User: The binder covers a surface of strands and flanking loops on a lipocalin-like domain-containing protein from Flavobacteriales.

The target is: MRNNFILILLSTLLLSCGNDDSSNPNNTVNLVGQWKITQRTIDGNENPLGECEPFSTYTYIENGTYSELHYTADANTECLDNPSIEFNGTWQKNSETSYSFTNSNDETSEFLIEFNSNNSFTKTFSTLSNPNDPIIQTITEKFIRIE

The starting binder is: MSIRKMSGNSEFFLEIMQKLIKRMGVPDEIQEEILEALKSMPFTPPQAGFLIQQYAEEIKELLKEKK

A model of the two together, with the target as the first chain:
């Protein structure tokens, strides 16, 4: 019954022995800075960004504040010159992959954030998808650093 | 594993959506229709940025149908 467990353990030991770990160390990644979204998936399926969404920015400041500037199209499918919506709030790193964001109405959300490099991260969270058939979906969003 | 009943979107989110639809240039009569529909929807978690972008696209498509 536990033979499969023993084989997994042995495989793990072999993988640890002799591997050269060249992954980006966590001490070279930092959420502080400005970012833009490049990709979204919903339950693993690509979901197109809004036409003007790539102009939106996500700014995280070392003092623990953040802002989001969201651009949307108008009725004529033109991107607005100014952001349609601005968010402000606070953020906190809880662990290597867990971050908390508190909005101006004191509502706190936890996100899974995994850095691909110092210039790219993926944010993962769950939300309700459809008001007519409200189910929980898993959303991933990929961000790249501006500059 | 059941979705709990929700009383609708939060007042914070509804205030944001009201600003959004005004900034998008939605006519007043359509603004009230959108806001009323949002009030009847299940409450969504505070991932407001994602929801703003999703609803903005839906509102844009609604405006195309009304024109």
């Amino acid at each position: 019954m536990r033979n499969n467990f023993i084989l997994i353990l042995l495989s793990t030991l072999l993988l640890s022995c002799g591997n050269d770990d060249s992954s980006n160390p966590n001490n070279t990644v930092n959420l502080v800075g400005q970012w833009k979204i490049t990709q979204r998936t919903i339950d693993g399926n690509e979901n197109p960004l809004g036409e003007c969404e790539p102009f939106s920015t996500y700014t995280y400041i070392e003092n623990g504040t953040y802002s989001e500037l969201h651009y949307t199209a108008d009725a004529n499918t033109e991107c607005l010159d100014n952001p349609s919506i601005e968010f402000n709030g606070t953020w906190q790193k809880n662990s290597e992959t867990s971050y908390s964001f508190t909005n101006s109405n004191d509502e706190t959300s936890e996100f899974l954030i995994e850095f691909n490099s110092n210039n790219s991260f993926t944010k993962t969270f769950s939300t309700l998808s459809n008001p007519n058939d409200p189910i929980i979906q898993t959303i991933t969003e990929k961000f790249i650093r501006i500059e | 594993m059941s979705i709990r009943k929700m009383s609708g979107n939060s007042e914070f989110f509804l205030e944001i959506m009201q600003k959004l639809i005004k900034r998008m240039g939605v006519p007043d009569e359509i603004q009230e229709e959108i806001l009323e529909a949002l009030k009847s929807m299940p409450f969504t978690p505070p991932q407001a940025g994602f929801l703003i972008q999703q609803y903005a696209e839906e509102i844009k498509e609604l405006l195309k149908e009304k024109k």

How do they meet?

Reply: The binder's first helix lies over target Ile85 and Phe87, a loop reaches target Phe111 and Phe125, and the third helix runs from target Arg40 to Ala75. All structures and outcomes here are computed, and none is confirmed by experiment. Each design is compared with the parent sequence, meaning the best so far.

User: What happens to binding when the binder carries L20A+Q53N+L63K?

Reply: Predicted binding deteriorates sharply, and no reliable pose emerges. In the parent sequence, Leu20 rests on target Thr72 and Ile85, Leu63 on target Ala75, and Gln53 hydrogen-bonds to target Ser56, His70 and the Tyr71 backbone. The shorter asparagine may fall short of those partners, though any of the changes could be responsible.

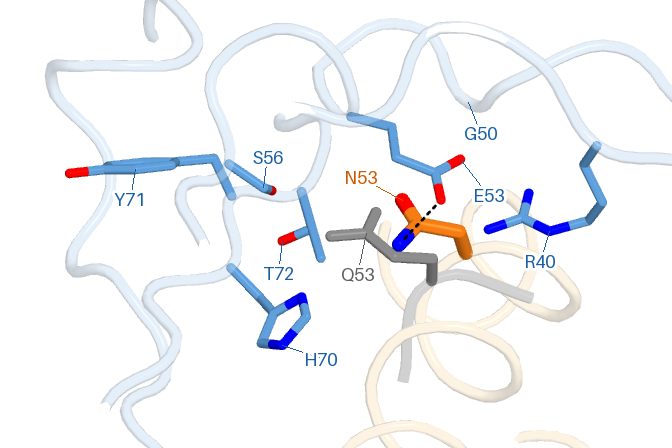
Q53N near target Ser56, His70 and Tyr71, with the old side chain gray, the new one orange and target residues blue. Dashes in these pictures mark polar contacts in a single prediction; the discussion ignores those that don't recur across predictions.

User: True or false: G8K+T44I weakens binding.

Reply: True, it is predicted to be much weaker, with no dependable placement. Neither original loop residue touches the target consistently, so contacts don't explain this. Replacing flexible glycine may disturb the binder's own shape.

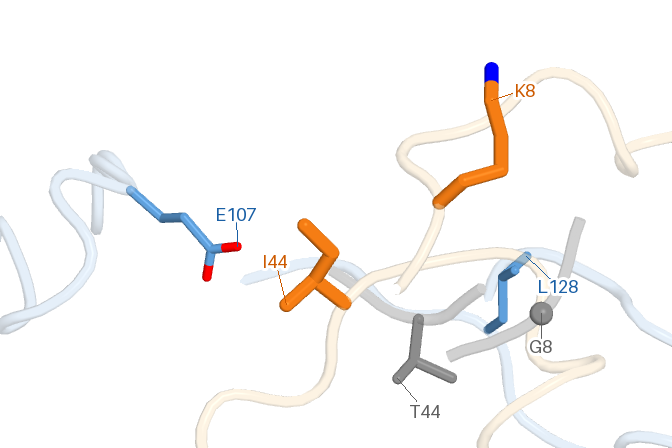
G8K and T44I laid onto the parent pose, near target Glu107 and Leu128.

User: Could you help me understand the effect of L51A+L63E on recognition?

Reply: Predicted recognition suffers, and the binder sits differently. Position 51 has no stable target contact before or after. Glu63 loses the packing Leu63 has on target Ala75, a small nonpolar partner that probably suits a charge poorly.

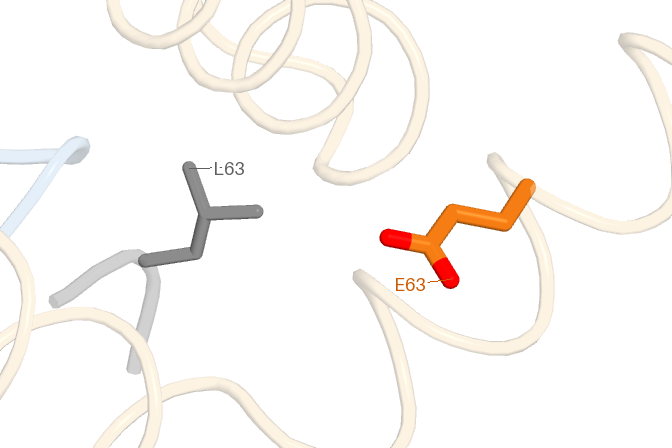
L63E with the old binder laid onto the new pose, and no target residue close enough to draw.

User: Pick the word for L20E+P42E: stronger or weaker?

Reply: Weaker, in the prediction. Glu20 keeps target Ile85 but loses Thr72, while Glu42 gives up proline's contact with target Pro131 and only grazes Leu128. The binder shifts, and its Phe12 leaves target Asn103. Both changes bring charge to largely nonpolar contacts, a plausible cost.

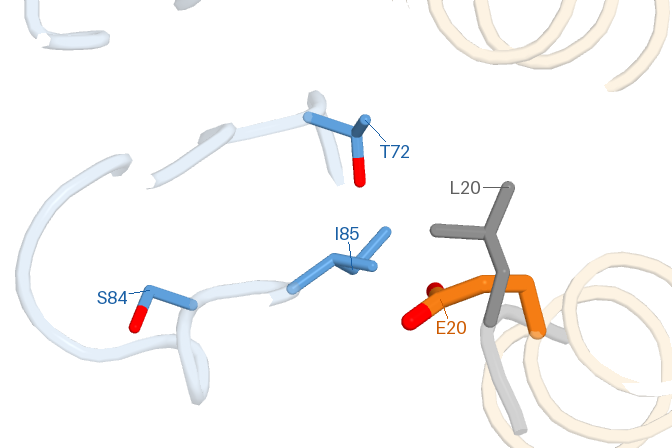
L20E beside target Thr72, Ser84 and Ile85.

User: How's binding affected by S10Y+I52W?

Reply: Very negatively, as modelled, leaving the pose uncertain. The parent's Ser10 only brushes target Glu107, whereas Ile52 sits against target Phe87. Tryptophan may be too bulky there, although the tyrosine could also contribute.

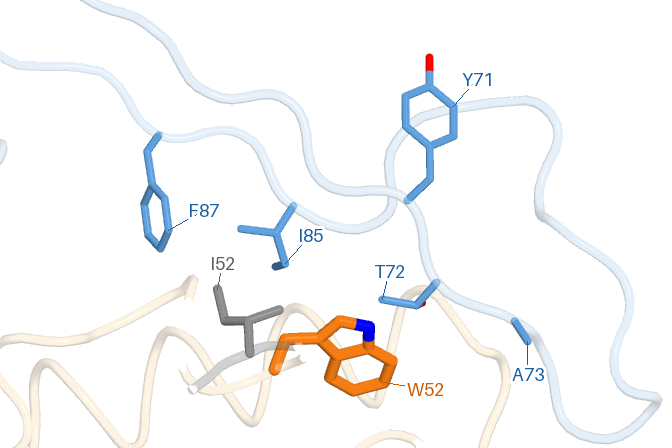
I52W laid onto the parent pose, near target Thr72, Ile85 and Phe87.

User: Assess whether T44I+Q47M damages binding.

Reply: It does; predicted binding suffers heavily, without a trustworthy pose. The parent's Thr44 has no lasting contact, but Gln47 lies against target Phe111 and Phe125. Methionine could in principle suit those rings, so the old contacts offer no clear explanation.

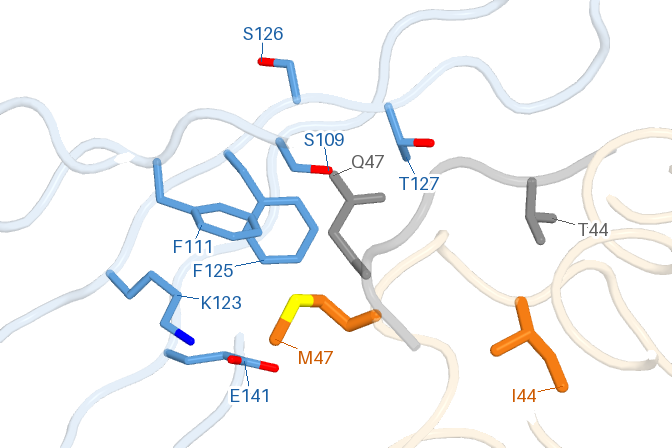
T44I and Q47M near target Ser109, Phe111, Phe125 and Thr127.

User: What happens with F12L+R23A+K64R?

Reply: Binding probably deteriorates, and the pose is unresolved. The parent's Phe12 covers target Phe87, Asn103 and Asn105, Arg23 hydrogen-bonds to the target's Pro83 backbone, and Lys64 skims target Thr77. Losing the ring and that bond may loosen the first helix.

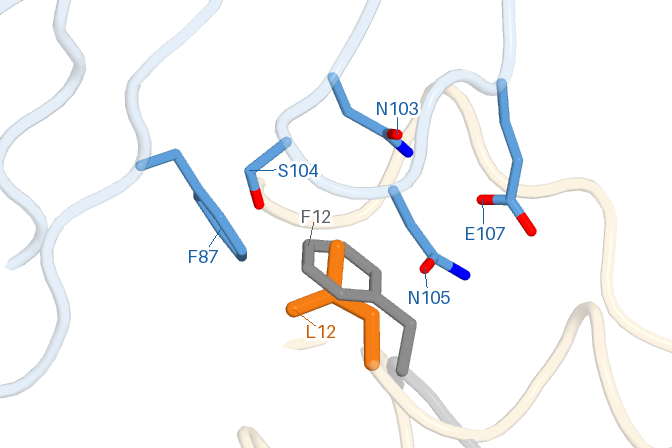
F12L near target Phe87, Asn103 and Asn105.

User: True or false: L20Q+I52Y makes a weaker binder.

Reply: True, according to the prediction. Tyr52 keeps target Phe87, adds His70 and Ile85, and hydrogen-bonds to Thr72. But Gln20 leaves target Thr72 and Ile85, and the shifted binder loses the salt bridge from its Lys60 to target Glu51. Extra contacts at one position need not improve the whole.

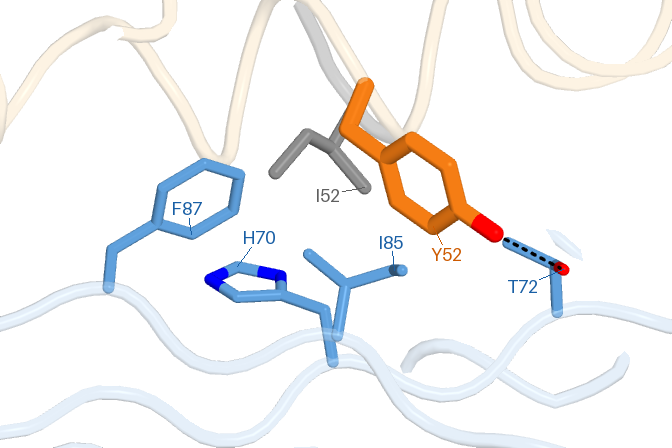
I52Y among target His70, Thr72, Ile85 and Phe87.

User: I wonder how F12Y+F50N affects recognition.

Reply: Predicted recognition suffers badly, and no convincing pose forms. Tyr12 adds a hydroxyl to the ring that meets target Phe87. The parent's Phe50 contacts target Arg40, Phe125 and Ile139, a mostly greasy patch that small, polar asparagine would probably cover poorly.

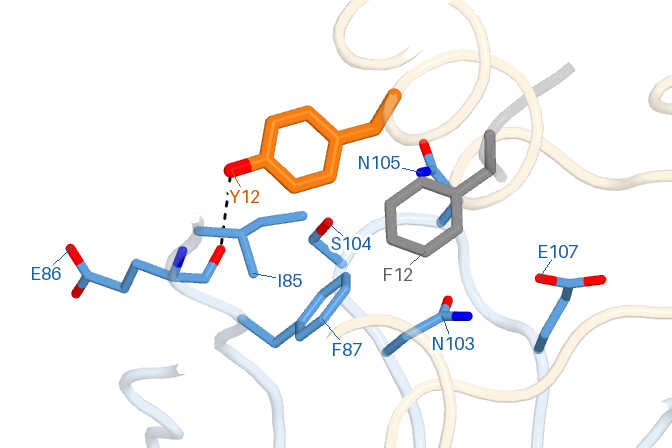
F12Y near target Phe87, Asn103 and Asn105.

User: Is Q47M+K64Y stronger or weaker?

Reply: Much weaker, as computed, with no settled pose. Lys64 hardly reaches target Thr77, while Gln47 lies on the target's Phe111 and Phe125. Methionine's second poor showing casts suspicion on it, but it is never tested alone.

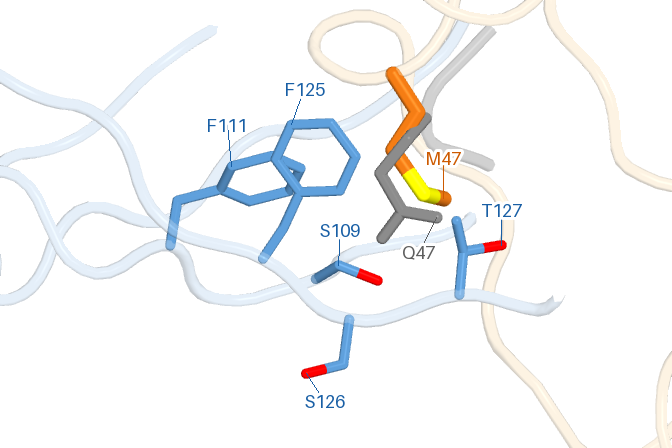
Q47M near target Ser109, Phe111 and Phe125.

User: How's binding affected by F12M+L20P+Q53E?

Reply: The predicted effect is strongly negative, and the placement is unreliable. Met12 removes the ring beside target Phe87, and Pro20 may kink the helix over target Ile85. Binder Glu53 also puts a negative charge where glutamine touches the target's own Glu53, inviting repulsion.

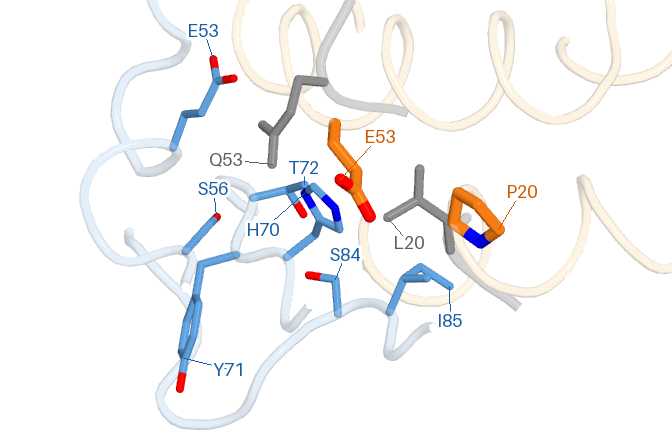
L20P and Q53E laid onto the parent pose, near target Glu53, His70, Thr72 and Ile85.

User: Assess whether P45A+K60Q+K64E harms binding.

Reply: It does, severely, in a prediction that yields no firm pose. The parent's Pro45 and Lys64 make little or no contact. Gln60 cannot keep lysine's salt bridge to target Glu51, and the design becomes more negative against an acidic target, but the cause remains unclear.

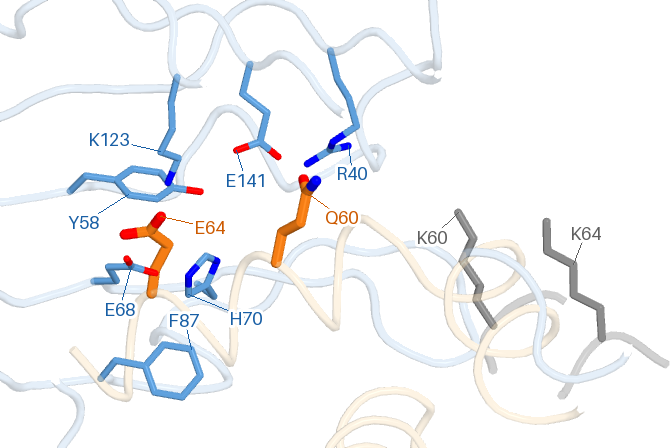
K60Q and K64E laid onto the parent pose, with target Arg40, Tyr58, Glu68 and His70 among the residues drawn.

User: What does R23K+E57D do to binding?

Reply: Binding probably deteriorates, and the pose moves. Lys23 still touches target Ser84 but loses the hydrogen bond to the Pro83 backbone. Asp57 loses glutamate's bond to the target's Glu51 backbone and scarcely reaches Gly50. Both changes preserve charge, suggesting that reach and geometry matter.

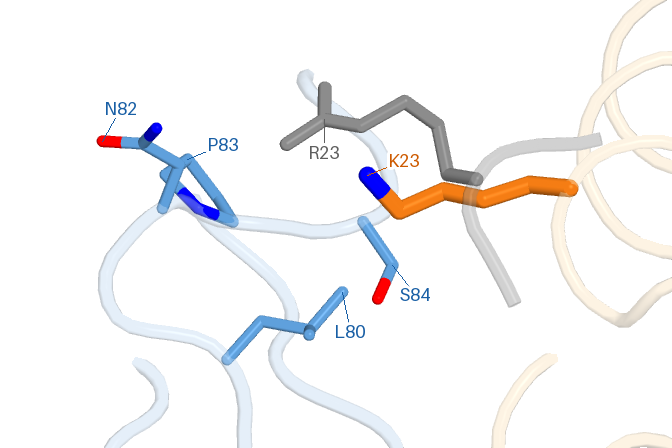
R23K beside target Asn82, Pro83 and Ser84.

User: True or false: K19M+E57Q weakens binding.

Reply: True, predicted binding is weaker. Met19 only grazes target Ile85, as lysine does. Gln57 matches glutamate's length, yet in the shifted pose it loses the bond to the target's Glu51 backbone and the packing on Gly50, which may be the cost.

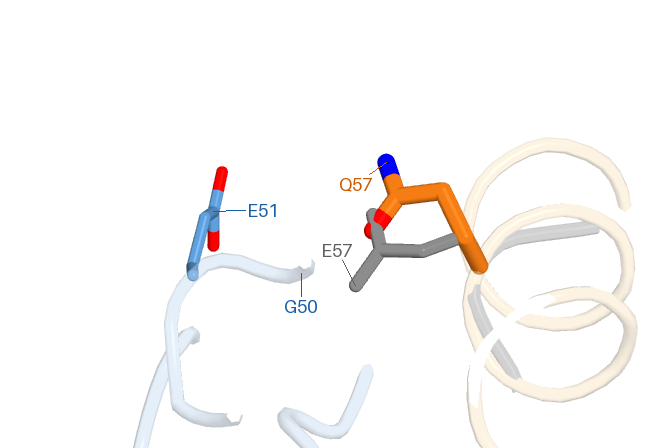
E57Q beside target Gly50 and Glu51.

User: Help me understand how I16V+Q47R affects recognition.

Reply: Recognition is expected to suffer, and the pose is in doubt. Valine shortens the side chain resting on target Ile85 and Phe87, while arginine brings length and charge to glutamine's place by target Phe111 and Phe125. Either could spoil the fit.

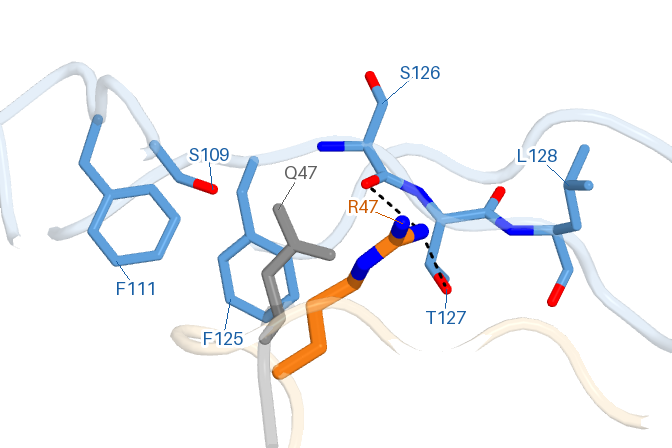
Q47R near target Phe111, Phe125 and Thr127.

User: Stronger or weaker for P45E+A48S+F50L?

Reply: Much stronger, as predicted, so this design becomes the parent sequence. Leu50 keeps target Arg40 and Ile139 but releases Phe125. Ser48 touches target Phe87 more lightly than alanine does, and Glu45 brushes target Ser109 where proline has no steady partner.

The binder shifts: Lys19 settles on target Ile85, Pro42 on Asn130 and Thr44 on Thr127, while Phe12 leaves target Phe87 and Gln47 moves there from Phe111 and Phe125. The gain may come from this reseating, and no single change can be credited.

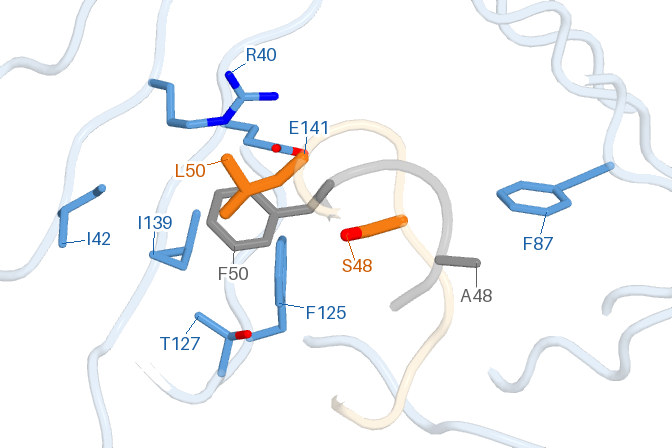
A48S and F50L near target Arg40, Phe87, Phe125 and Ile139.

User: How's binding affected by Q47N+K60L?

Reply: Positively, in the prediction, and both changes are kept. In place of glutamine's contact with target Phe87, Asn47 packs against target Phe111 and hydrogen-bonds to Asn103, Ser109 and the backbones of Phe101 and Glu107. A short amide seems well matched to this polar niche.

Lys60, by now barely reaching target Glu51 and Thr77, gives way to a leucine resting on target Ala75. Binder Phe12 also regains target Phe87, and Glu45 settles on target Phe111 and Phe125. Either change may drive the gain.

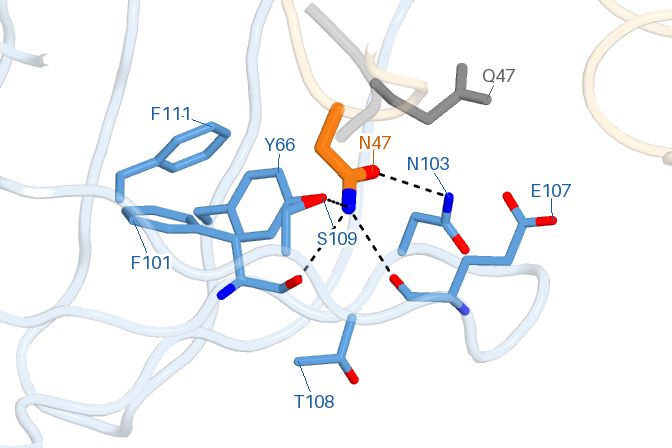
Q47N among target Phe101, Asn103, Glu107, Ser109 and Phe111.

User: Which design is best overall, and what does this target want?

Reply: The best carries P45E+Q47N+A48S+F50L+K60L, with a confidently modelled interface and far better predicted binding than the start.

Its sequence is: MSIRKMSGNSEFFLEIMQKLIKRMGVPDEIQEEILEALKSMPFTEPNSGLLIQQYAEEILELLKEKK

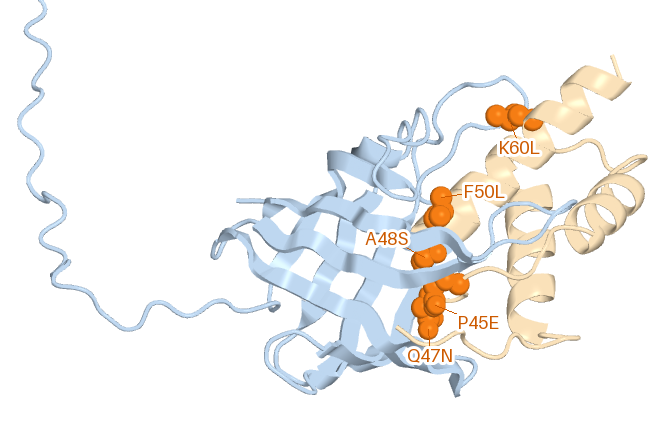
The final complex, with the target pale blue, the binder pale orange and changed side chains as orange spheres.

The predictions favor nonpolar cover for target Ile85 and Phe87, from binder Phe12, Ile16, Leu20 and Ile52. They favor leucine at 50 against target Arg40 and Ile139, and at 60 and 63 against target Ala75. Among polar residues, they favor Asn47 by target Asn103 and Ser109, Glu45 bonding to target Ser109 with Ser48 nearby, and Arg23 and Gln53 reaching the target's backbone.

They disfavor designs with small, polar or helix-breaking residues at binder position 20, large aromatics at 52, methionine or arginine at 47, charge at 63, or replacements at 12, 23, 53 and 57. Because every change comes with others, these preferences remain inferences from combinations.